Scientist: The target is a VOC domain-containing protein from Gammaproteobacteria, possibly just one domain of it: MTTEASQMEASPTIDRVHHLAFVVADLNRAVARFERLLGIKVGERGPVPSRGAEVAIFRLANMNLEVVAPVAADSELHRHLKEHGEGFYHIGFGVDDVERTYSELVARGVDMVSSPYSTYKDWRISYFREPLLGEVRMHIIDAASD

The starting design is a 70-residue minibinder: SSEKEEEEVLKKAKAMLEEAEKEGIPGAKEVYAVFLQLLKNEKPEDPQKAFAIFQDLYDAAKDGSFPFLV

Folding the sequences together gives this model.
């Protein structure tokens, strides 16, 4: 048994993509487009009250596609659409334990927006403050139910 | 008491929301809605943890680094 393997037991390794998220103006139209072009079926839909939005999730074999549309007329998501249009929004990186990964990232000097918190259902997330590249945003996610 | 602590953080958060709206900070209502969700859906060790997360999200919205909307 190697000494280095023992000393690296608590790696802050991000080893998977949990989802890619898209913001759209009309959820029904977008879902129909995903289903037609990709030959897939929506897996679930539900409200995201804290964002004044509704989400549709497509479950692929190895990750999810997440499509979010505003429902509230004066939401921040609606303002985003007016300024930037529809499109790709962020990456959610899957981890086994979001609290541990958060602590390890902070210990390495990575600037995180906050400690982990619940968002949609039992998903717990923490955003990186800095974009990955350009305006691509990202967060870590711990989603026991998916 | 835990009930008293909850009342205190709610009062603070509501005052912060009102100030943020006066100053036109994007996403203030959404950040406040997340805070209310944390109070409802979590049994945090205390309401102080929910408030600490709210404070962090609020500061990120204020300085333009809240990734969802700013």
């Amino acid at each position: 048994m190697t000494t280095e393997a023992s000393q690296m037991e608590a790696s802050p390794t991000i080893d998977r993509v949990h989802h890619l998220a898209f913001v759209v103006a009309d959820l029904n139209r977008a879902v129909a487009r995903f289903e037609r072009l990709l030959g897939i079926k929506v897996g679930e839909r539900g409200p995201v009250p804290s964002r004044g939005a509704e989400v549709a999730i497509f479950r692929l074999a190895n990750m999810n596609l997440e499509v979010v549309a505003p429902v509230a007329a004066d939401s921040e998501l609606h303002r985003h659409l007016k300024e930037h249009g529809e499109g790709f929004y962020h990456i959610g990186f899957g981890v086994d334990d979001v609290e541990r990964t958060y602590s390890e990232l902070v210990a390495r000097g990575v600037d995180m927006v906050s400690s982990p918190y619940s968002t949609y259902k039992d998903w717990r997330i923490s955003y990186f403050r800095e974009p990955l590249l350009g305006e691509v945003r990202m967060h870590i996610i711990d989603a026991a139910s998916d | 008491s835990s009930e008293k602590e909850e009342e205190e953080v709610l009062k603070k958060a509501k005052a912060m929301l009102e100030e943020a709206e006066k100053e036109g900070i994007p996403g203030a209502k959404e950040v406040y809605a997340v805070f209310l969700q944390l109070l409802k859906n979590e049994k945090p060790e205390d309401p102080q943890k929910a408030f600490a997360i709210f404070q962090d999200l609020y500061d990120a919205a204020k300085d333009g680094s809240f990734p969802f909307l700013v």

How does it sit?

Colleague: All structures and outcomes here are computed, with no experimental check. The binder uses its second and third helices and its tail. Its L38, I53 and L57 gather on target Y117, while G27 and E30 hydrogen-bond to target E76. Binder D63 forms a salt bridge with target R129, and in the tail, P67 rests against target Y127 and R137, and L69 against target L77.

Scientist: What does G27S/Q37D, in the second helix, do?

Colleague: Predicted binding is stronger, so this variant becomes the reference. S27 hydrogen-bonds to target E76, where glycine could offer only backbone. D37 gives up glutamine's bond to the target T119 backbone and merely grazes S50. Binder E45 and K49 gain salt bridges to target R124 and E99. Neither change can be credited alone.

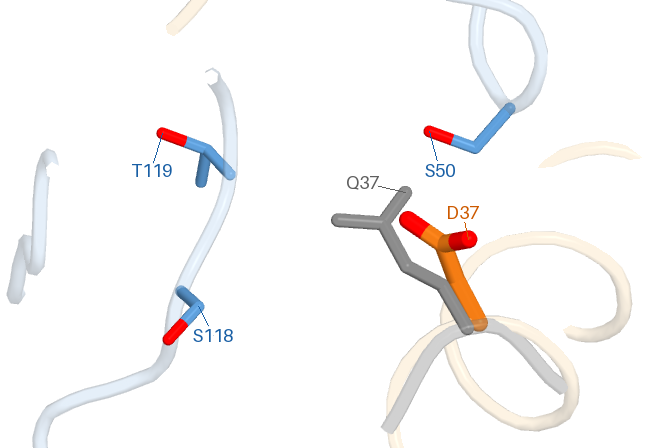
Q37D near target S50, S118 and T119, with the old side chain gray, the new one orange and target residues blue. Throughout, dashed lines are the polar contacts of just the one model drawn; the discussion ignores those that don't recur across predictions.

Scientist: And F66Q/P67E in the tail?

Colleague: The calculation disfavors it. Q66 makes little contact, like the phenylalanine before it. E67 leaves proline's place on target V113 and Y127 for E76, H80 and Y89, and the binder's salt bridges to R124 and R129 disappear. The more polar tail may settle less well.

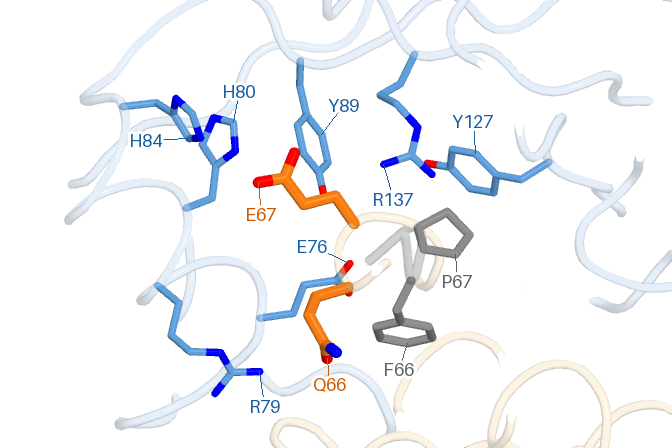
F66Q/P67E with target E76, H80, Y89 and Y127.

Scientist: What about K29D/K49R/L57G?

Colleague: Predicted binding is much weaker. Position 29 has no lasting target contact either way, and R49 keeps the bridge to target E99 while adding a bond to the P116 backbone. G57 loses leucine's packing on target Y117. That loss, with glycine's tendency to loosen helices, is a plausible cause, though untested alone.

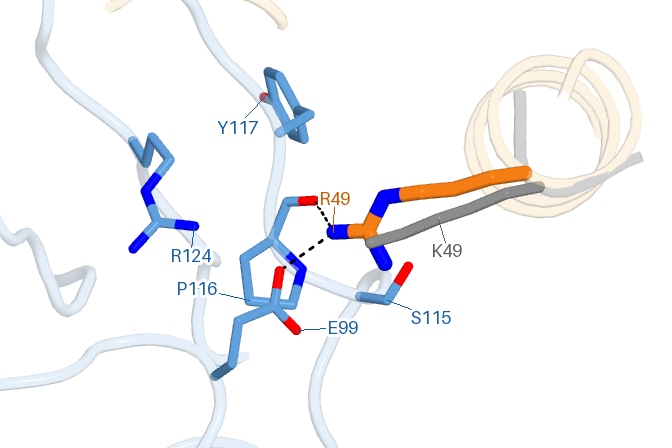
K49R with target E99, P116 and R124.

Scientist: How does A60Q, in the third helix, fare?

Colleague: It is expected to hurt badly. Alanine only brushes target V113 and R129, whereas glutamine leans on the first and hydrogen-bonds to the second. But binder D63 loses its bridge to R129, and S65 its backbone bond to target R137. The larger side chain may displace useful neighbors.

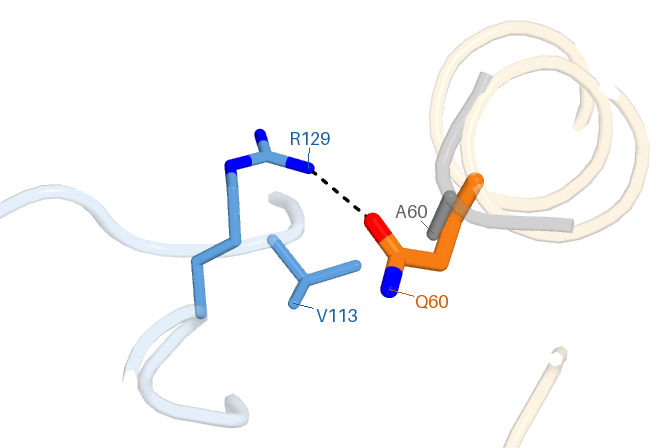
A60Q beside target V113 and R129.

Scientist: And E30N/D37E/F66I?

Colleague: This is predicted to diminish binding. E37 gains bonds to target S50 and R51, and I66 settles on V113 and Y127. However, neutral N30 loses glutamate's bond to the target E76 backbone and its salt bridge to R79, which may outweigh those gains.

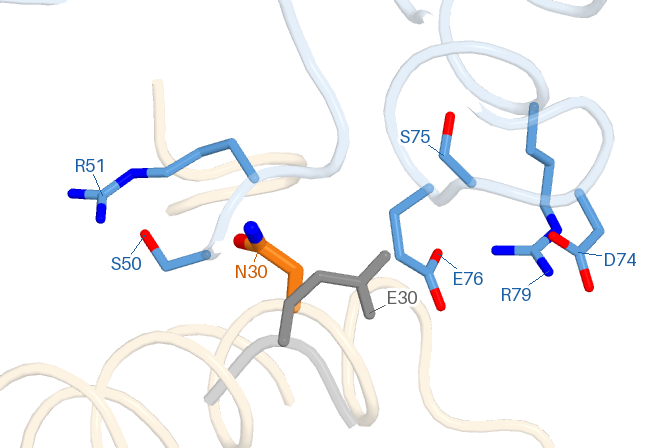
E30N with target S75, E76 and R79.

Scientist: What does F66Q do by itself?

Colleague: Predicted binding is weaker. Phenylalanine only skims target Y89 and R137, while glutamine lies against E76, and the binder loses links to R124, R129 and R137. The ring's own contacts don't explain this; perhaps it helps position the tail.

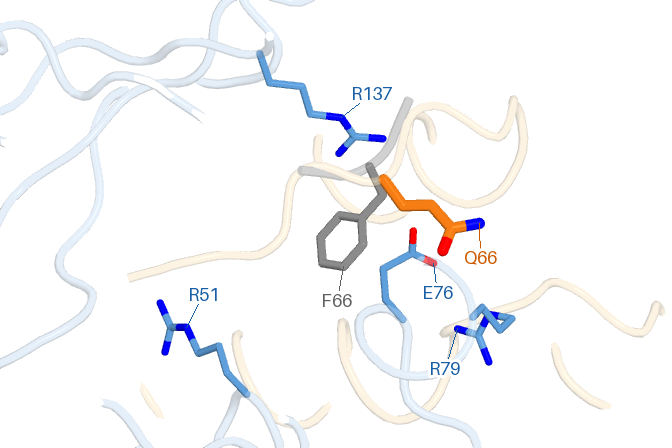
F66Q with target E76 and R137.

Scientist: And E30L alone?

Colleague: It is disfavored. Leucine rests on target R51 and E76, but its hydrocarbon side chain cannot replace glutamate's hydrogen bond to the E76 backbone or its pairing with R79. This spot appears to suit an acid.

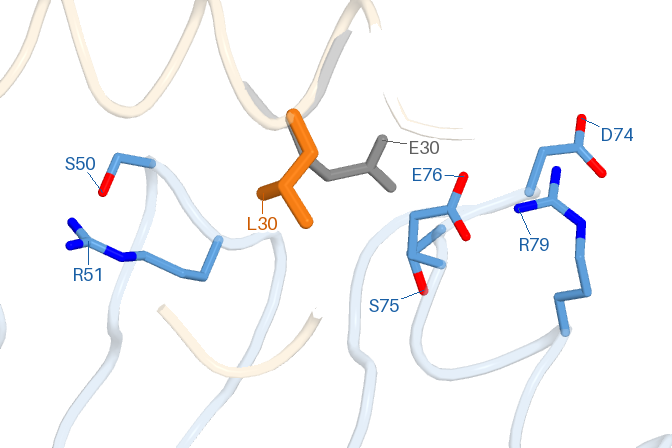
E30L with target R51, E76 and R79.

Scientist: What happens with K29R/F66D/F68E?

Colleague: Predicted binding is far weaker. R29 still has no settled contact. D66 puts negative charge near target E76, and E68 keeps phenylalanine's packing on Y89 but loses E76, L77 and H80. Repulsion and lost hydrophobic contact could both contribute.

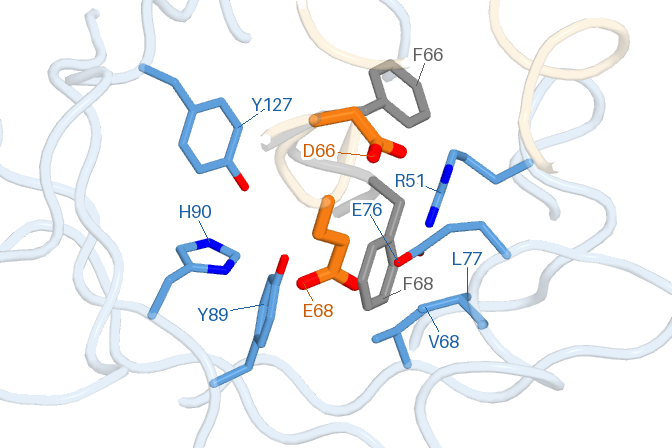
F66D/F68E with target E76, L77 and Y89.

Scientist: How about P67R?

Colleague: It is expected to hurt. Arginine forms salt bridges with target E76 and E83, abandoning proline's place on V113 and Y127. Binder L69 also loses target V23, V68 and H90. The charge pairs seem to come at the cost of the tail's fit.

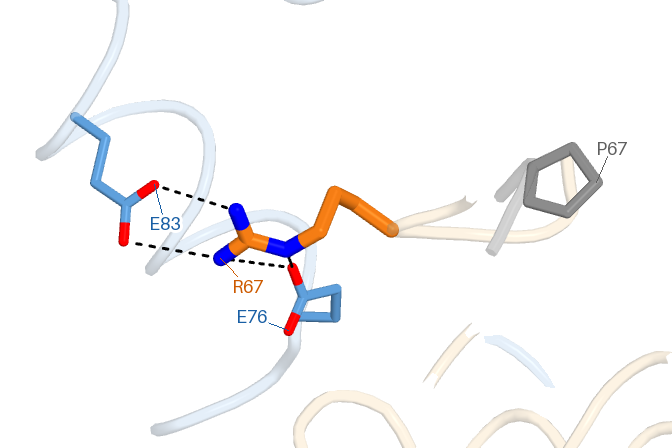
P67R with target E76 and E83, the old binder laid onto the new pose.

Scientist: And L69V?

Colleague: It is predicted to boost binding and becomes the reference. Valine keeps leucine's packing on target V68, Y89 and H90 and its backbone bond to Y127, but no longer reaches V23. A smaller, branched side chain may fit these strands more easily, though the contacts show no clear gain.

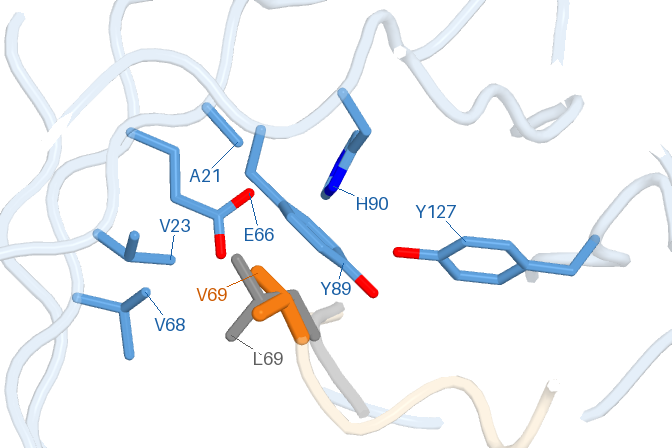
L69V with target V23, V68, Y89 and H90.

Scientist: What of A33N/S65T/F68P?

Colleague: The calculation favors it, and all three changes carry forward. N33 lies on target S50, as alanine did. T65 keeps serine's backbone bond to target R137 and adds packing and a hydrogen bond at R129. P68 trades phenylalanine's contacts with target E76, L77 and H80 for H90, Y127 and R137, retaining Y89, and its backbone bonds to R51 and Y127. Proline may stiffen the tail in a useful shape, but its share isn't isolated.

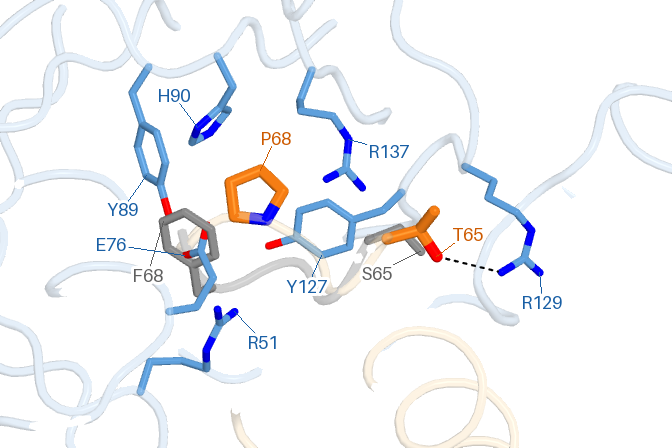
S65T/F68P with target Y89, H90, Y127, R129 and R137.

Scientist: And D37Q/D56F/F66N?

Colleague: Predicted binding is much weaker, and the variant has no reliable placement on the target. In the reference, D37 touches target S50, D56 touches S114, and F66 now rests on R51 and E76. Without trustworthy new contacts, the cause stays unclear.

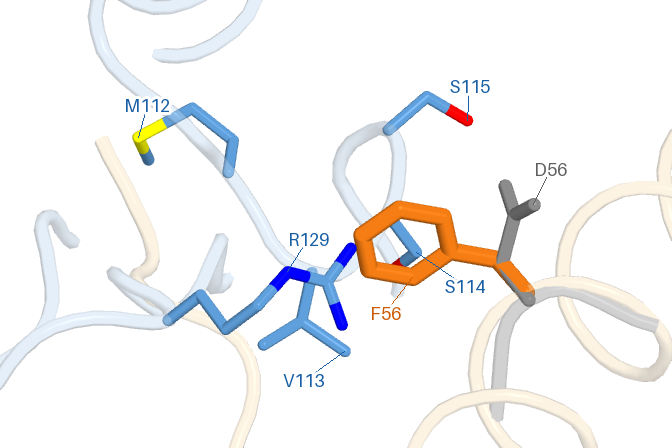
D56F near target V113, S114 and R129, the variant laid onto the earlier design's pose.

Scientist: What does V34I do in the second helix?

Colleague: Predicted binding is essentially unchanged, so valine stays. Both side chains lie on target Y117 and T119, and isoleucine also reaches R51. There seems to be room for the extra carbon, but little reward.

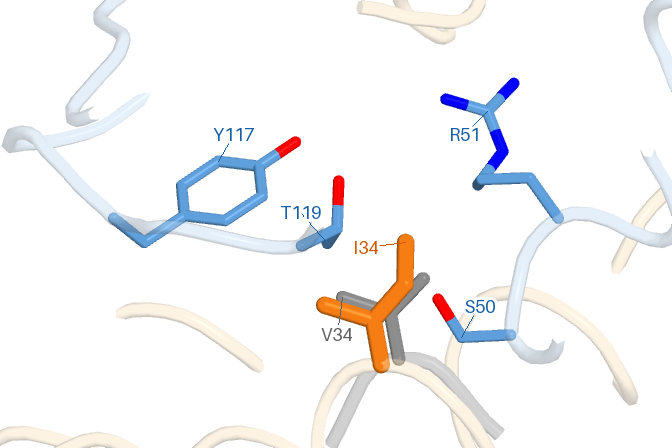
V34I with target R51, Y117 and T119.

Scientist: How does D56A/F66Y/P68A come out?

Colleague: It is strongly disfavored. A56 still touches target S114. Y66 keeps target E76 but loses R51 and the backbone bond to R137. A68 shifts toward E76 and L77, giving up proline's contacts with H90, Y127 and R137. A rearranged tail is a likely explanation.

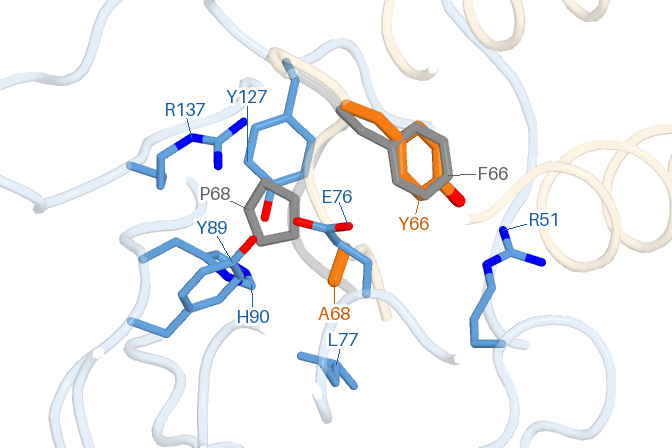
F66Y/P68A with target R51, E76, Y127 and R137.

Scientist: And A20G/E30D/V31A?

Colleague: It is expected to help, and becomes the reference. Positions 20 and 31 make no consistent target contact before or after. Glutamate 30 had come to pair with target R51; the shorter aspartate pairs with R79 and keeps the bond to the E76 backbone. Binder P26 now meets R79, and E45 regains target R124. The helix may seat better, through any of these changes.

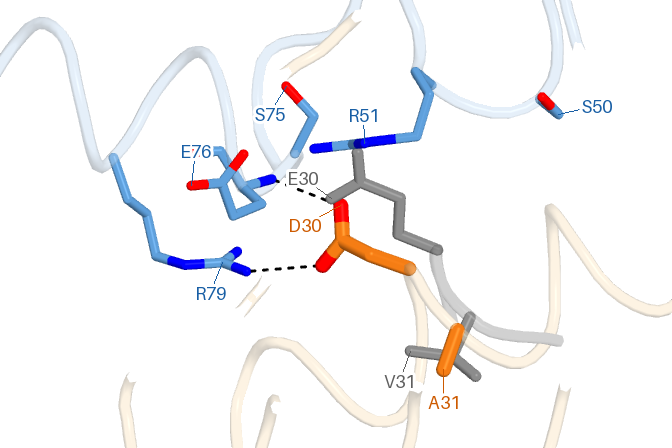
E30D/V31A with target R51, S75, E76 and R79.

Scientist: What about S27H?

Colleague: Predicted binding is weaker. Histidine presses on target E76 and R79 but loses serine's hydrogen bond to R79. Binder P26 loses R79 too, and D63 its bridge to target R129. The ring may be too bulky here.

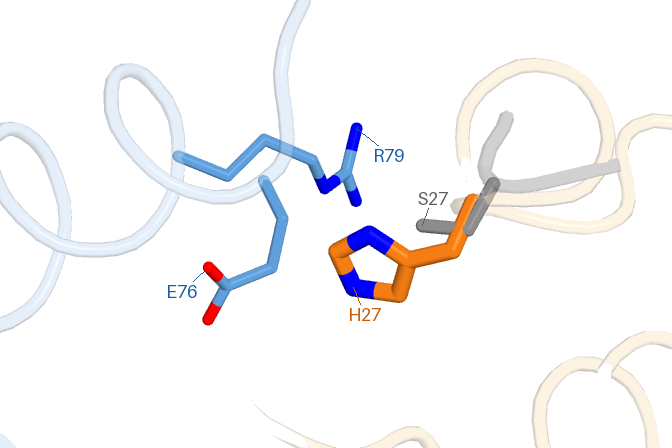
S27H with target E76 and R79.

Scientist: And D30S/D37E/E45R?

Colleague: This is predicted to diminish binding sharply. S30 hydrogen-bonds to target E76 but lacks aspartate's bridge to R79. E37 stays on target S50, while R45, in a loop, reverses the charge that paired with R124 and finds no stable partner. Losing those salt bridges probably matters.

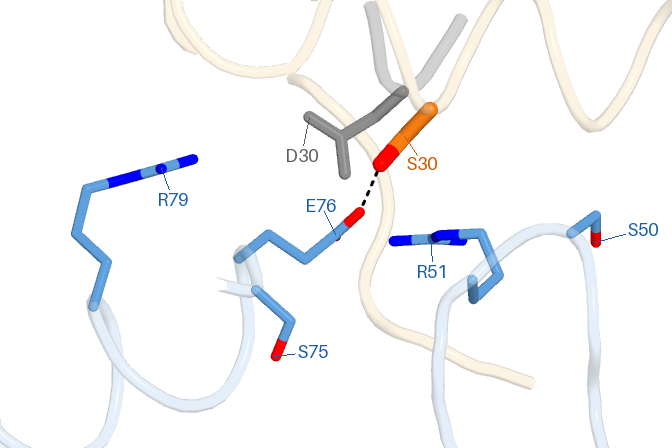
D30S with target S75, E76 and R79.

Scientist: Which design is best overall?

Colleague: The one carrying A20G/G27S/E30D/V31A/A33N/Q37D/S65T/F68P/L69V. Its predicted binding is far stronger than the starting design's, and its interface is modelled with confidence: SSEKEEEEVLKKAKAMLEEGEKEGIPSAKDAYNVFLDLLKNEKPEDPQKAFAIFQDLYDAAKDGTFPPVV

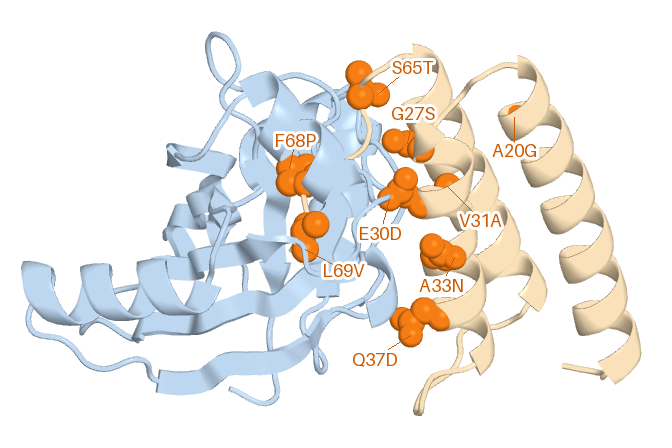
The final complex, target pale blue and binder pale orange, with side chains that differ from the start as orange spheres.

Scientist: So what does this target want from a binder?

Colleague: The predictions favor hydrophobic side chains at binder positions 34, 38, 53 and 57, around target Y117. At target E76 and R79, they favor a small polar residue at binder 27 and an acid at 30. Binder E45, K49 and D63 supply opposite charges to target R124, E99 and R129.

In the tail, they favor T65 by target R129, phenylalanine at 66, and prolines at 67 and 68 against target Y127. Binder V69 and V70 add compact hydrophobic packing and backbone hydrogen bonds to the target's strands. Several of these preferences rest on grouped changes or on contacts alone.

The predictions argue against glutamine's bulk at binder 60 or histidine's at 27, removing the acid at 30, and polar or charged replacements at 66 and 67, even when they bring new contacts.